Substitutions in an antibody Fv against a Sumerlaeota nucleotidyl transferase domain protein

The target was a polymerase nucleotidyl transferase domain-containing protein from unclassified Candidatus Sumerlaeota, possibly just one domain of it.

Target sequence: MTVRNRNIDISDEKIEAFCRKWKIRELSLFGSVLREDFGPESDVDFLVVFAPEANWSLLDVIGAEQELSALLGRPVDLVEKQVVKNSANWIRRRHILNTARTVYDG

Starting Fv, numbered sequentially along each chain: VH: EVQLAESGGGLVQPGGSLRLSCAASGFNIGDYTMHWVRQVTGNGLEWVSTITRSGFIFYSDSVKGRFTVSRENAKNALFLQINGLRAGDTAVYYCARLTHTYFKANLLWGRGTLVTVSS VL: DIQMTQSPSSLSASLGDRVTITCRASQTIGIDLNWYQQKPGKAPKLLIYGASILAIGVPSRFSGSGSGTDFTLTISSLQPEDFATYYCQQLDKGLRVTFGQGTRLEIK

This is the structural model for those sequences.
Amino acid sequence: MTVRNRNIDISDEKIEAFCRKWKIRELSLFGSVLREDFGPESDVDFLVVFAPEANWSLLDVIGAEQELSALLGRPVDLVEKQVVKNSANWIRRRHILNTARTVYDG
Amino acid sequence: EVQLAESGGGLVQPGGSLRLSCAASGFNIGDYTMHWVRQVTGNGLEWVSTITRSGFIFYSDSVKGRFTVSRENAKNALFLQINGLRAGDTAVYYCARLTHTYFKANLLWGRGTLVTVSS
Amino acid sequence: DIQMTQSPSSLSASLGDRVTITCRASQTIGIDLNWYQQKPGKAPKLLIYGASILAIGVPSRFSGSGSGTDFTLTISSLQPEDFATYYCQQLDKGLRVTFGQGTRLEIK
């Protein structure tokens, strides 16, 4: 079940196609897009879980970000969920993991 | 034109502290993952710390608990607070941009700032 | 952390020689590997990123290859300005970065 919010609206078909192309198992919104202070110049933050077989390089992930940014018409940050789990700043880590809203689950 | 400039190094006693600064020019520091790397004279490069463009922080095991990285986007600057200094922390400290970003593929190193821990 | 082991630690070679430096990761890193050249008193200079992509302004005699755990930097015809120390660096997507111990290239 895809979660949508008032700050962005994208078709389930476009999200599914993007996630299938990039071998994404889970895609979630986090950060300012979930809050009332989200503005027209704010980045849209996504947590991503890639399938184990994806093996994407840094350049591949940058390409995926650019493609999703084009689909949304605004800047996108695509952050692997494991990056958040492994970060040293535990308060931010806990908050993000507890408040993220899933928009695709493969 | 695109530059990183470190400062704040100097001579310090064991157990002491310093705050290293890294000023970025020609780009917005908050758009990039930034790193601190150090080098003992004549020796290899050792990664110290990372702050991602989204604000996630990582430390090498050798400095964890003693060093703190931070970024102030309004000042276009990166900082490294270095505490509990030991002789083994004597090195040139670089700030660096070691990964690609959304729009740029250029990697960048600063000039370095020397930290000397004397007994 | 991922350990990076370079071979050899030092190398002497003549002008015009083909020089090969290897780097091995303790676990697979895909193609997330950079090569740097560093001359005394200078910051490292990027040569290769993404295992095989030549950085802007780097002469075509430099090349990189490999994926997974085994990587190679090649200089096809050694020039006098290539006297330097070379480092590989894994990126782990830019998070926990590690460097090889370096290879000092000396010209006979």

All structures and outcomes here were computed, and none was tested in the lab.

1. With VH I57H, VH Y102E and VL I31T, predicted binding was much weaker than for the starting design, which remained the parent. VH Ile57 had lain against target Ala88 and Asn89, VH Tyr102 against target Gln66, and VL Ile31 at the edge of target Ser57. The mutant could not be placed reliably, so the responsible substitution was unclear.

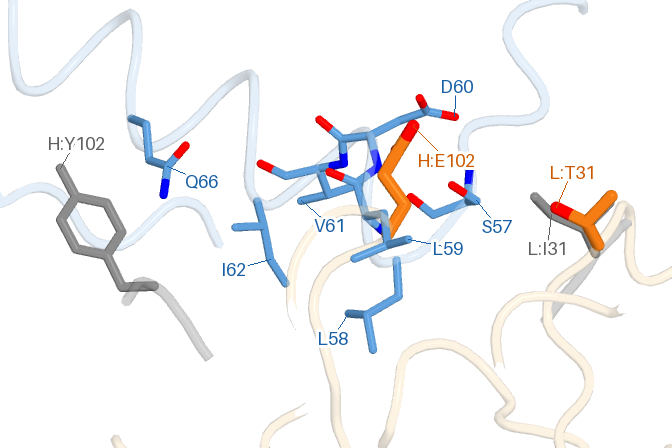
VH Y102E and VL I31T overlaid on the parent's pose near target Ser57, Leu59 and Gln66, with old side chains gray, new ones orange and target residues blue. Throughout, dashed lines are the polar contacts of just the one model drawn; the text follows the consensus of the predictions, so the two can differ.

2. The mutant with VL L91I and VL K93R was predicted to bind far better and became the parent. VL Lys93 had formed a salt bridge with target Glu80. Arginine kept it, hydrogen-bonded to the backbone of target Trp56, and lay along target Trp56, Ser57, Leu58 and Val61. VL Ile91 nestled against target Leu58, which leucine had only grazed. Arginine's broad guanidinium group and the closer hydrophobic fit may both have helped.

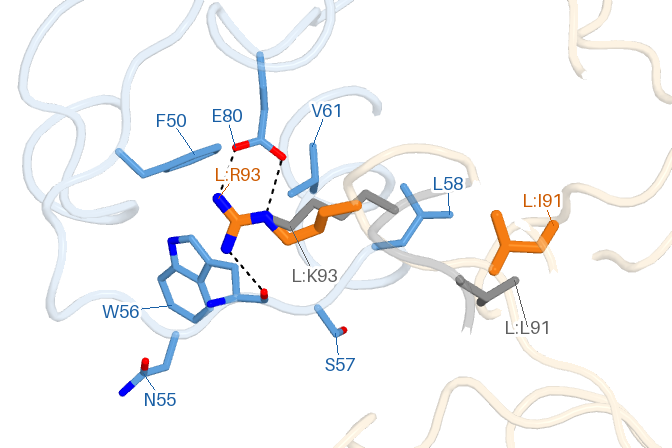
VL K93R and VL L91I with target Trp56, Leu58, Val61 and Glu80.

3. VH T101H together with VL D32F was strongly disfavored by the calculation. VH Thr101 had touched target Ile62 and Gln66, while VL Asp32 had hydrogen-bonded to target Ser57 and the backbone of target Leu58 and Leu59. Phenylalanine could not make those bonds, but with no dependable model of the complex, that explanation remained tentative.

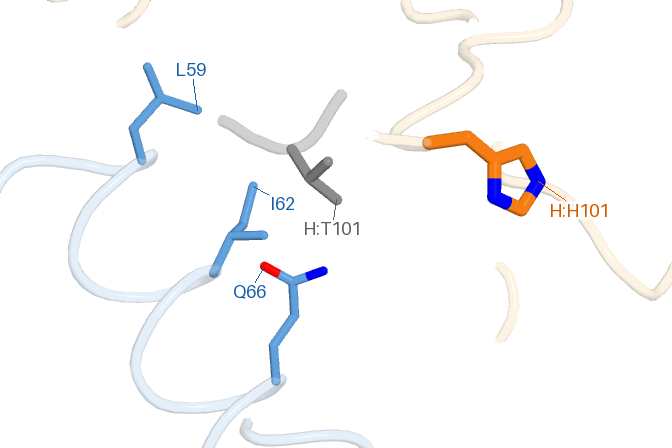
VH T101H overlaid on the parent's pose near target Leu59, Ile62 and Gln66.

4. Combining VH F58S, VL I29S and VL R93H made predicted binding much weaker, and no credible pose emerged. VH Phe58 had covered target Val83, Asn86 and Ser87, whereas VL Ile29 had been peripheral. Histidine is shorter than arginine and mostly neutral, so it plausibly could not reproduce the VL Arg93 salt bridge to target Glu80.

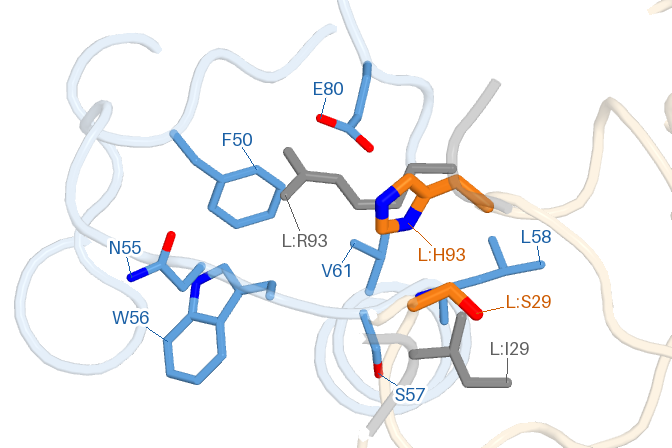
VL R93H and VL I29S overlaid on the parent's pose near target Trp56, Ser57 and Glu80.

5. VH S54H, VH G55E and VH F58L gave stronger predicted binding, and this mutant became the parent. VH His54 kept serine's hydrogen bonds to target Asp45, Asp77 and Arg92, and added ring contact with target Phe30 and Asp45. Histidine seemed suited to a spot both acidic and aromatic, though its contribution was not isolated.

The backbone hydrogen bond at VH position 55 moved from target Arg92 to Asn89, and VH Leu58 retained only target Asn86 from phenylalanine's contacts. Nearby, VH Arg53 traded a salt bridge with target Glu65 for one with target Asp43.

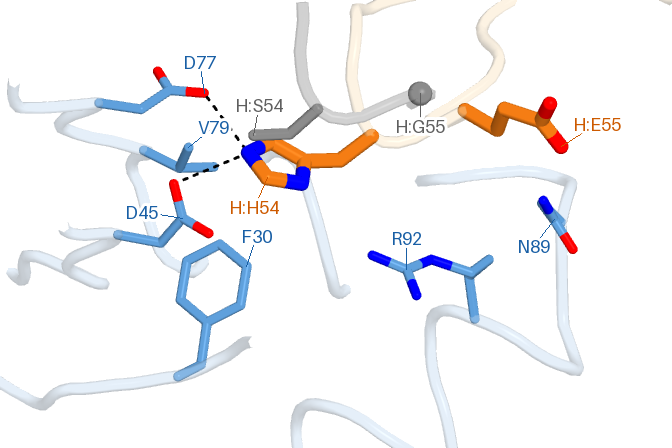
VH S54H and VH G55E with target Phe30, Asp45, Asp77, Asn89 and Arg92.

6. A mutant carrying VH F56R, VH Y102F and VL D32F was predicted to bind far worse, with no trustworthy placement. VH Phe56 had sat among target Phe30, Val79, Val83, Val84, Ser87 and Ile96, a largely hydrophobic pocket where a charge would probably be costly. The other substitutions removed the VH Tyr102 hydroxyl, which had bonded to target Asp60, and put a ring where VL Asp32 had met target Leu59.

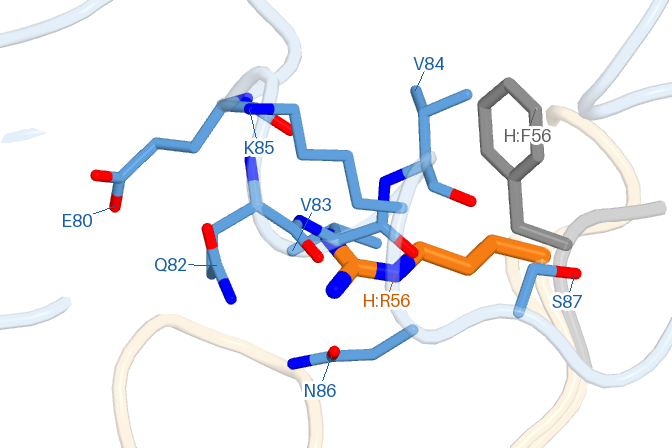
VH F56R overlaid on the parent's pose near target Val83, Val84 and Ser87.

7. For VH H54T, VH Y59A and VL D92S, predicted binding was much weaker. VH Thr54 touched target Asp77 and kept the backbone bond to target Arg92, but lost histidine's hydrogen bonds to the aspartates and its contact with target Phe30. VH Ala59 gave up tyrosine's contact with target Ala88. VL position 92 stayed marginal, so the VH losses seemed the likelier cause.

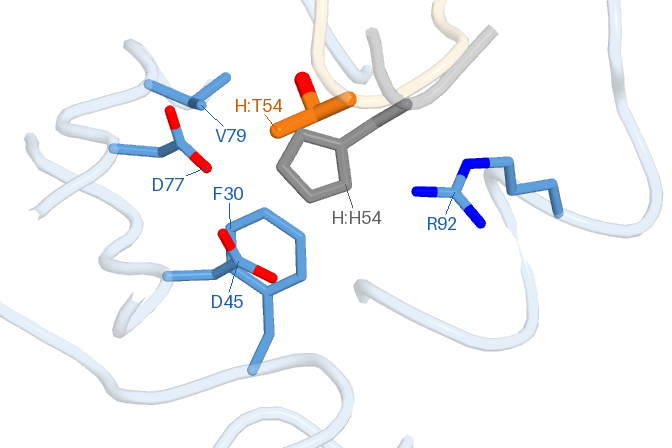
VH H54T with target Phe30, Asp45, Asp77 and Arg92.

8. The calculation heavily disfavored VH E55G, VH H100K and VL I91L. VH His100 had rested on target Leu59, whereas lysine lay against target Ile62 and formed a salt bridge with target Glu65. The other two positions kept their contacts with target Asn89 and Leu58. Elsewhere, VH His54 lost its bond to target Asp45, and VH Tyr102 left target Leu59 and Asp60. The contacts did not clearly account for so large a drop.

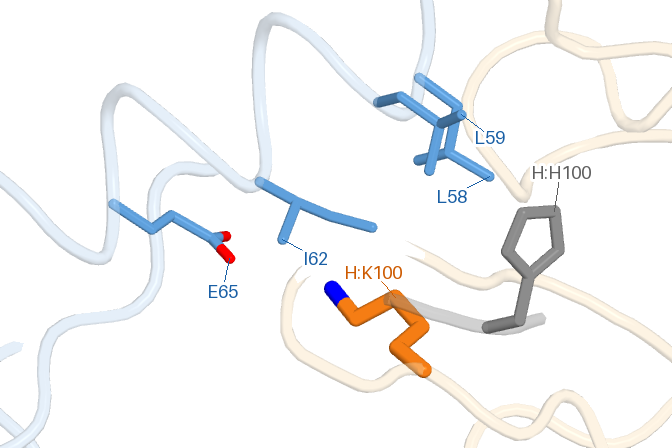
VH H100K with target Leu59, Ile62 and Glu65.

9. With VH R53P, VL I29V and VL I91L, the Fv was predicted to bind much worse. VH Arg53 had formed salt bridges with target Asp43 and Asp77, while proline made no lasting contact and may also have strained the loop. VL Val29 lost only a glancing contact with target Ser57, and VL Leu91 still met target Leu58. The missing positive charge was the likeliest explanation.

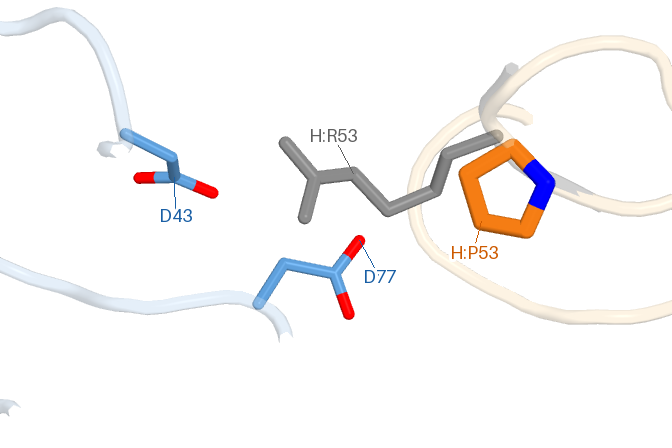
VH R53P with target Asp43 and Asp77.

10. VL I29K, VL D32Y and VL I91L left predicted binding essentially unchanged, and the parent was kept. VL Tyr32 covered target Leu58 as well as Leu59, VL Leu91 stayed against target Leu58, and VL Lys29 merely brushed target Asn55. VH Tyr102 shifted from target Leu59 and Asp60 to Gln66. Evidently VL position 32 could accommodate a ring, and leucine was tolerable at VL position 91, at least in this combination.

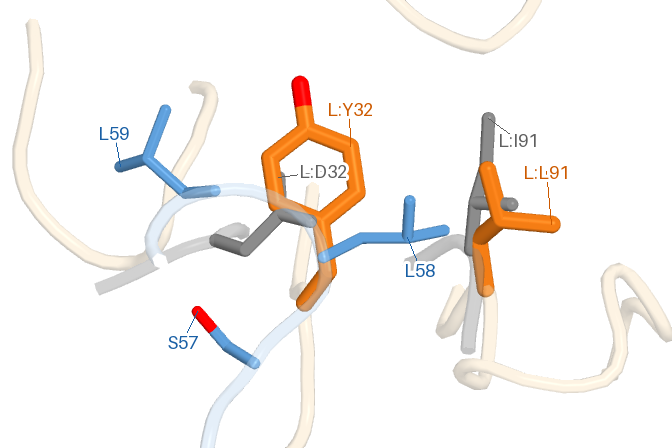
VL D32Y and VL I91L with target Ser57, Leu58 and Leu59.

11. Predicted binding became far weaker with VH R53D, VH Y59H and VL I29V. VH Asp53 replaced arginine's salt bridges with a negative charge close to target Asp77, which was probably repulsive. VH His59 did not hold tyrosine's contact with target Ala88, and VH His54 lost its bond to target Asp45. VL Val29 remained peripheral.

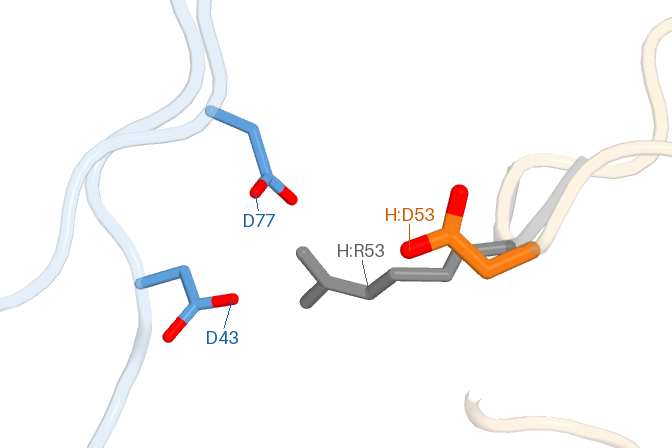
VH R53D with target Asp43 and Asp77.

12. VH F56G, VL I31N and VL I91T were sharply disfavored by the calculation, which found no convincing pose. Glycine would have emptied the pocket that VH Phe56 had filled. The VL substitutions put polar groups where isoleucines had touched target Leu59 and Leu58. All three removed hydrophobic surface, so any of them could have contributed.

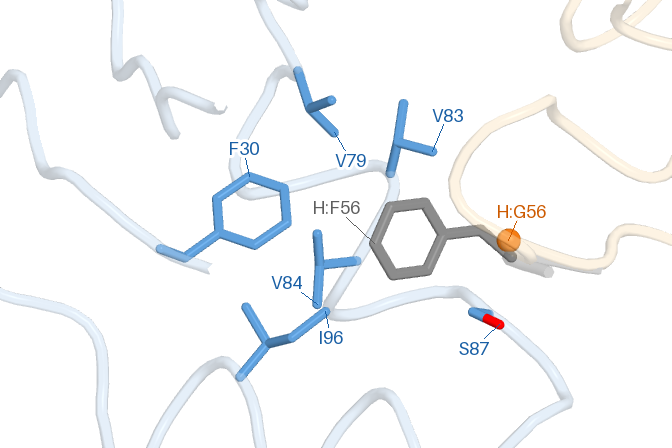
VH F56G overlaid on the parent's pose near target Phe30, Val79, Val84 and Ile96.

13. The mutant with VH F56W, VL D32G and VL G94T was predicted to bind much worse. VH Trp56 kept phenylalanine's neighbors and added target Arg92. VL Gly32 lost most of the contact with target Leu59, and VL Thr94 only skimmed target Val83, as glycine had. The contacts left the drop largely unexplained, although a cramped tryptophan or a looser VL loop was conceivable.

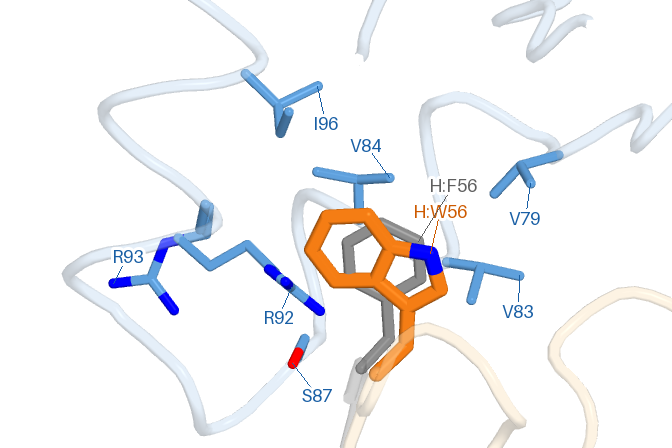
VH F56W with target Val79, Val83, Val84, Arg92 and Ile96.

14. VH R53H, VH H54W and VL L95A led to much weaker predicted binding and an unresolved pose. VH His53 probably lacked the reach and charge to pair with target Asp43 and Asp77, and VH Trp54 may have been too bulky for histidine's spot beside them. VL Ala95 also removed most of a side chain that had touched target Leu58 and Val83.

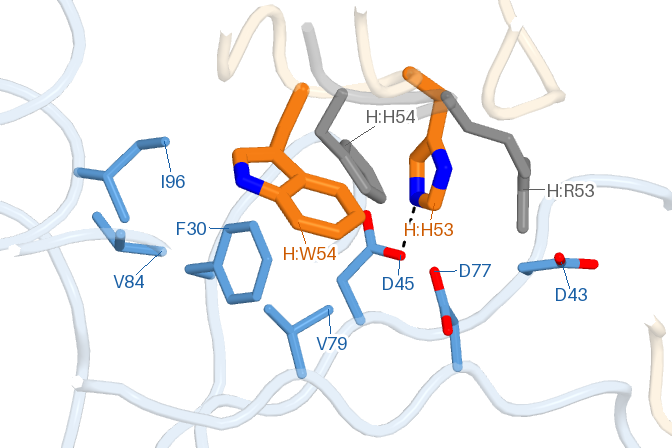
VH H54W and VH R53H overlaid on the parent's pose near target Phe30, Asp43, Asp45 and Asp77.

15. The pair VH H100M and VL D32K was predicted to bind far worse. VH Met100 gave up histidine's contact with target Leu59 and only grazed target Ile62. VL Lys32 touched target Leu58 as well as Leu59, but found no salt bridge there. VL Leu95 also slipped off target Leu58. An unpaired charge beside leucines may have been costly, though neither substitution was tested alone.

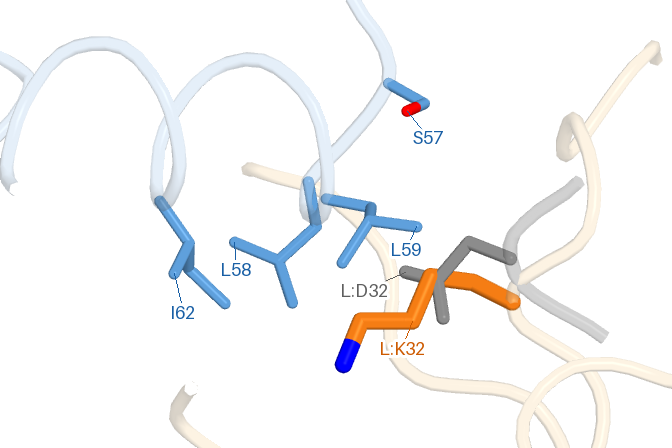
VL D32K with target Ser57, Leu58 and Leu59.

16. VH H100K, VH T101G and VL D32S were favored by the calculation, making this mutant the parent. VH Lys100 left histidine's place on target Leu59 to lie along target Ile62 and pair with target Glu65. VL Ser32 kept the target Leu59 contact and added a hydrogen bond to target Ser57. VH Gly101, like threonine, made only faint contact.

The same lysine contacts had appeared in mutant 8, so the benefit apparently depended on the accompanying substitutions. VH Tyr102 lost its bond to target Asp60, suggesting that this bond was dispensable.

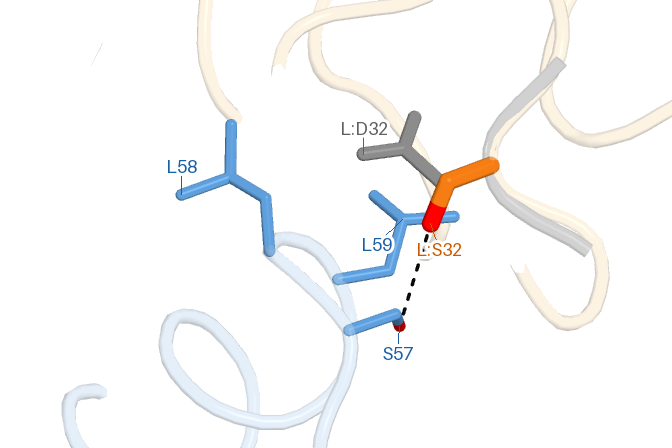
VL D32S with target Ser57, Leu58 and Leu59.

17. With VH Y59S, VH K100Y and VL R93G, predicted binding was much weaker and the Fv could not be positioned with confidence. The substitutions removed the ring beside target Ala88 and the charges paired with target Glu65 and Glu80. Glycine also lacked arginine's reach to target Trp56 and Val61. These losses probably compounded one another.

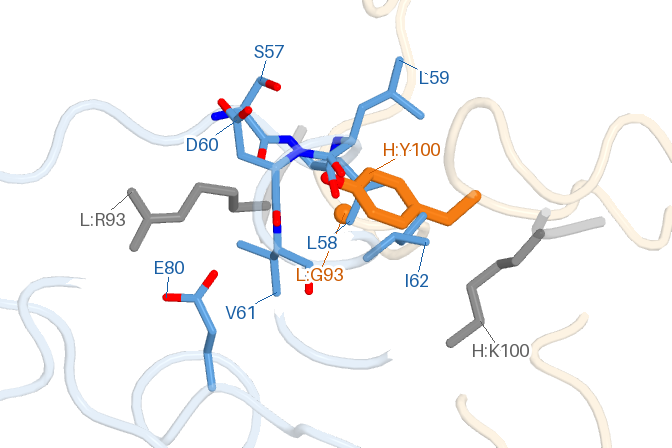
VL R93G and VH K100Y overlaid on the parent's pose near target Val61, Ile62 and Glu80.

The best design was mutant 16, which had a confidently modelled interface and was predicted to bind far better than the start. It carried VH S54H, G55E, F58L, H100K and T101G, with VL D32S, L91I and K93R.

Final Fv: VH: EVQLAESGGGLVQPGGSLRLSCAASGFNIGDYTMHWVRQVTGNGLEWVSTITRHEFILYSDSVKGRFTVSRENAKNALFLQINGLRAGDTAVYYCARLTKGYFKANLLWGRGTLVTVSS VL: DIQMTQSPSSLSASLGDRVTITCRASQTIGISLNWYQQKPGKAPKLLIYGASILAIGVPSRFSGSGSGTDFTLTISSLQPEDFATYYCQQIDRGLRVTFGQGTRLEIK

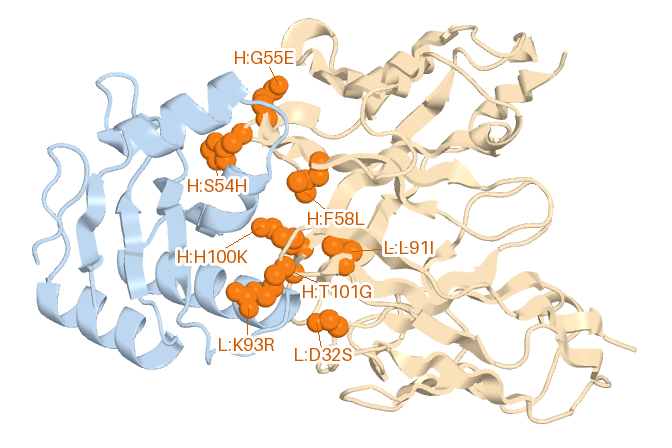
The final complex, with the target pale blue, the Fv pale orange and side chains that differ from the start as orange spheres.

Since substitutions always came in groups, the preferences of individual positions were inferred. Overall, the predictions favored long, positive side chains facing the target's acids: VH Arg53 for Asp43 and Asp77, VL Arg93 for Glu80 and the Trp56 backbone, and, depending on context, VH Lys100 for Glu65.

In CDR-H2, they favored VH His54 beside target Phe30, Asp45 and Asp77, and VH Phe56 in the pocket around target Val79, Val84 and Ile96. VH Ile57 and Tyr59 covered target Ala88. Against target Leu58 and Leu59, they favored aliphatic side chains at VL positions 91 and 31, with a small hydrogen-bonding serine at VL position 32, where tyrosine was also tolerated.

The changes to avoid, on these predictions, were removing or reversing the charge at VH position 53, removing it at VL position 93, and shrinking VH Tyr59. Likewise, every mutant that replaced VH Phe56, whether with a charged, smaller or larger residue, was strongly disfavored.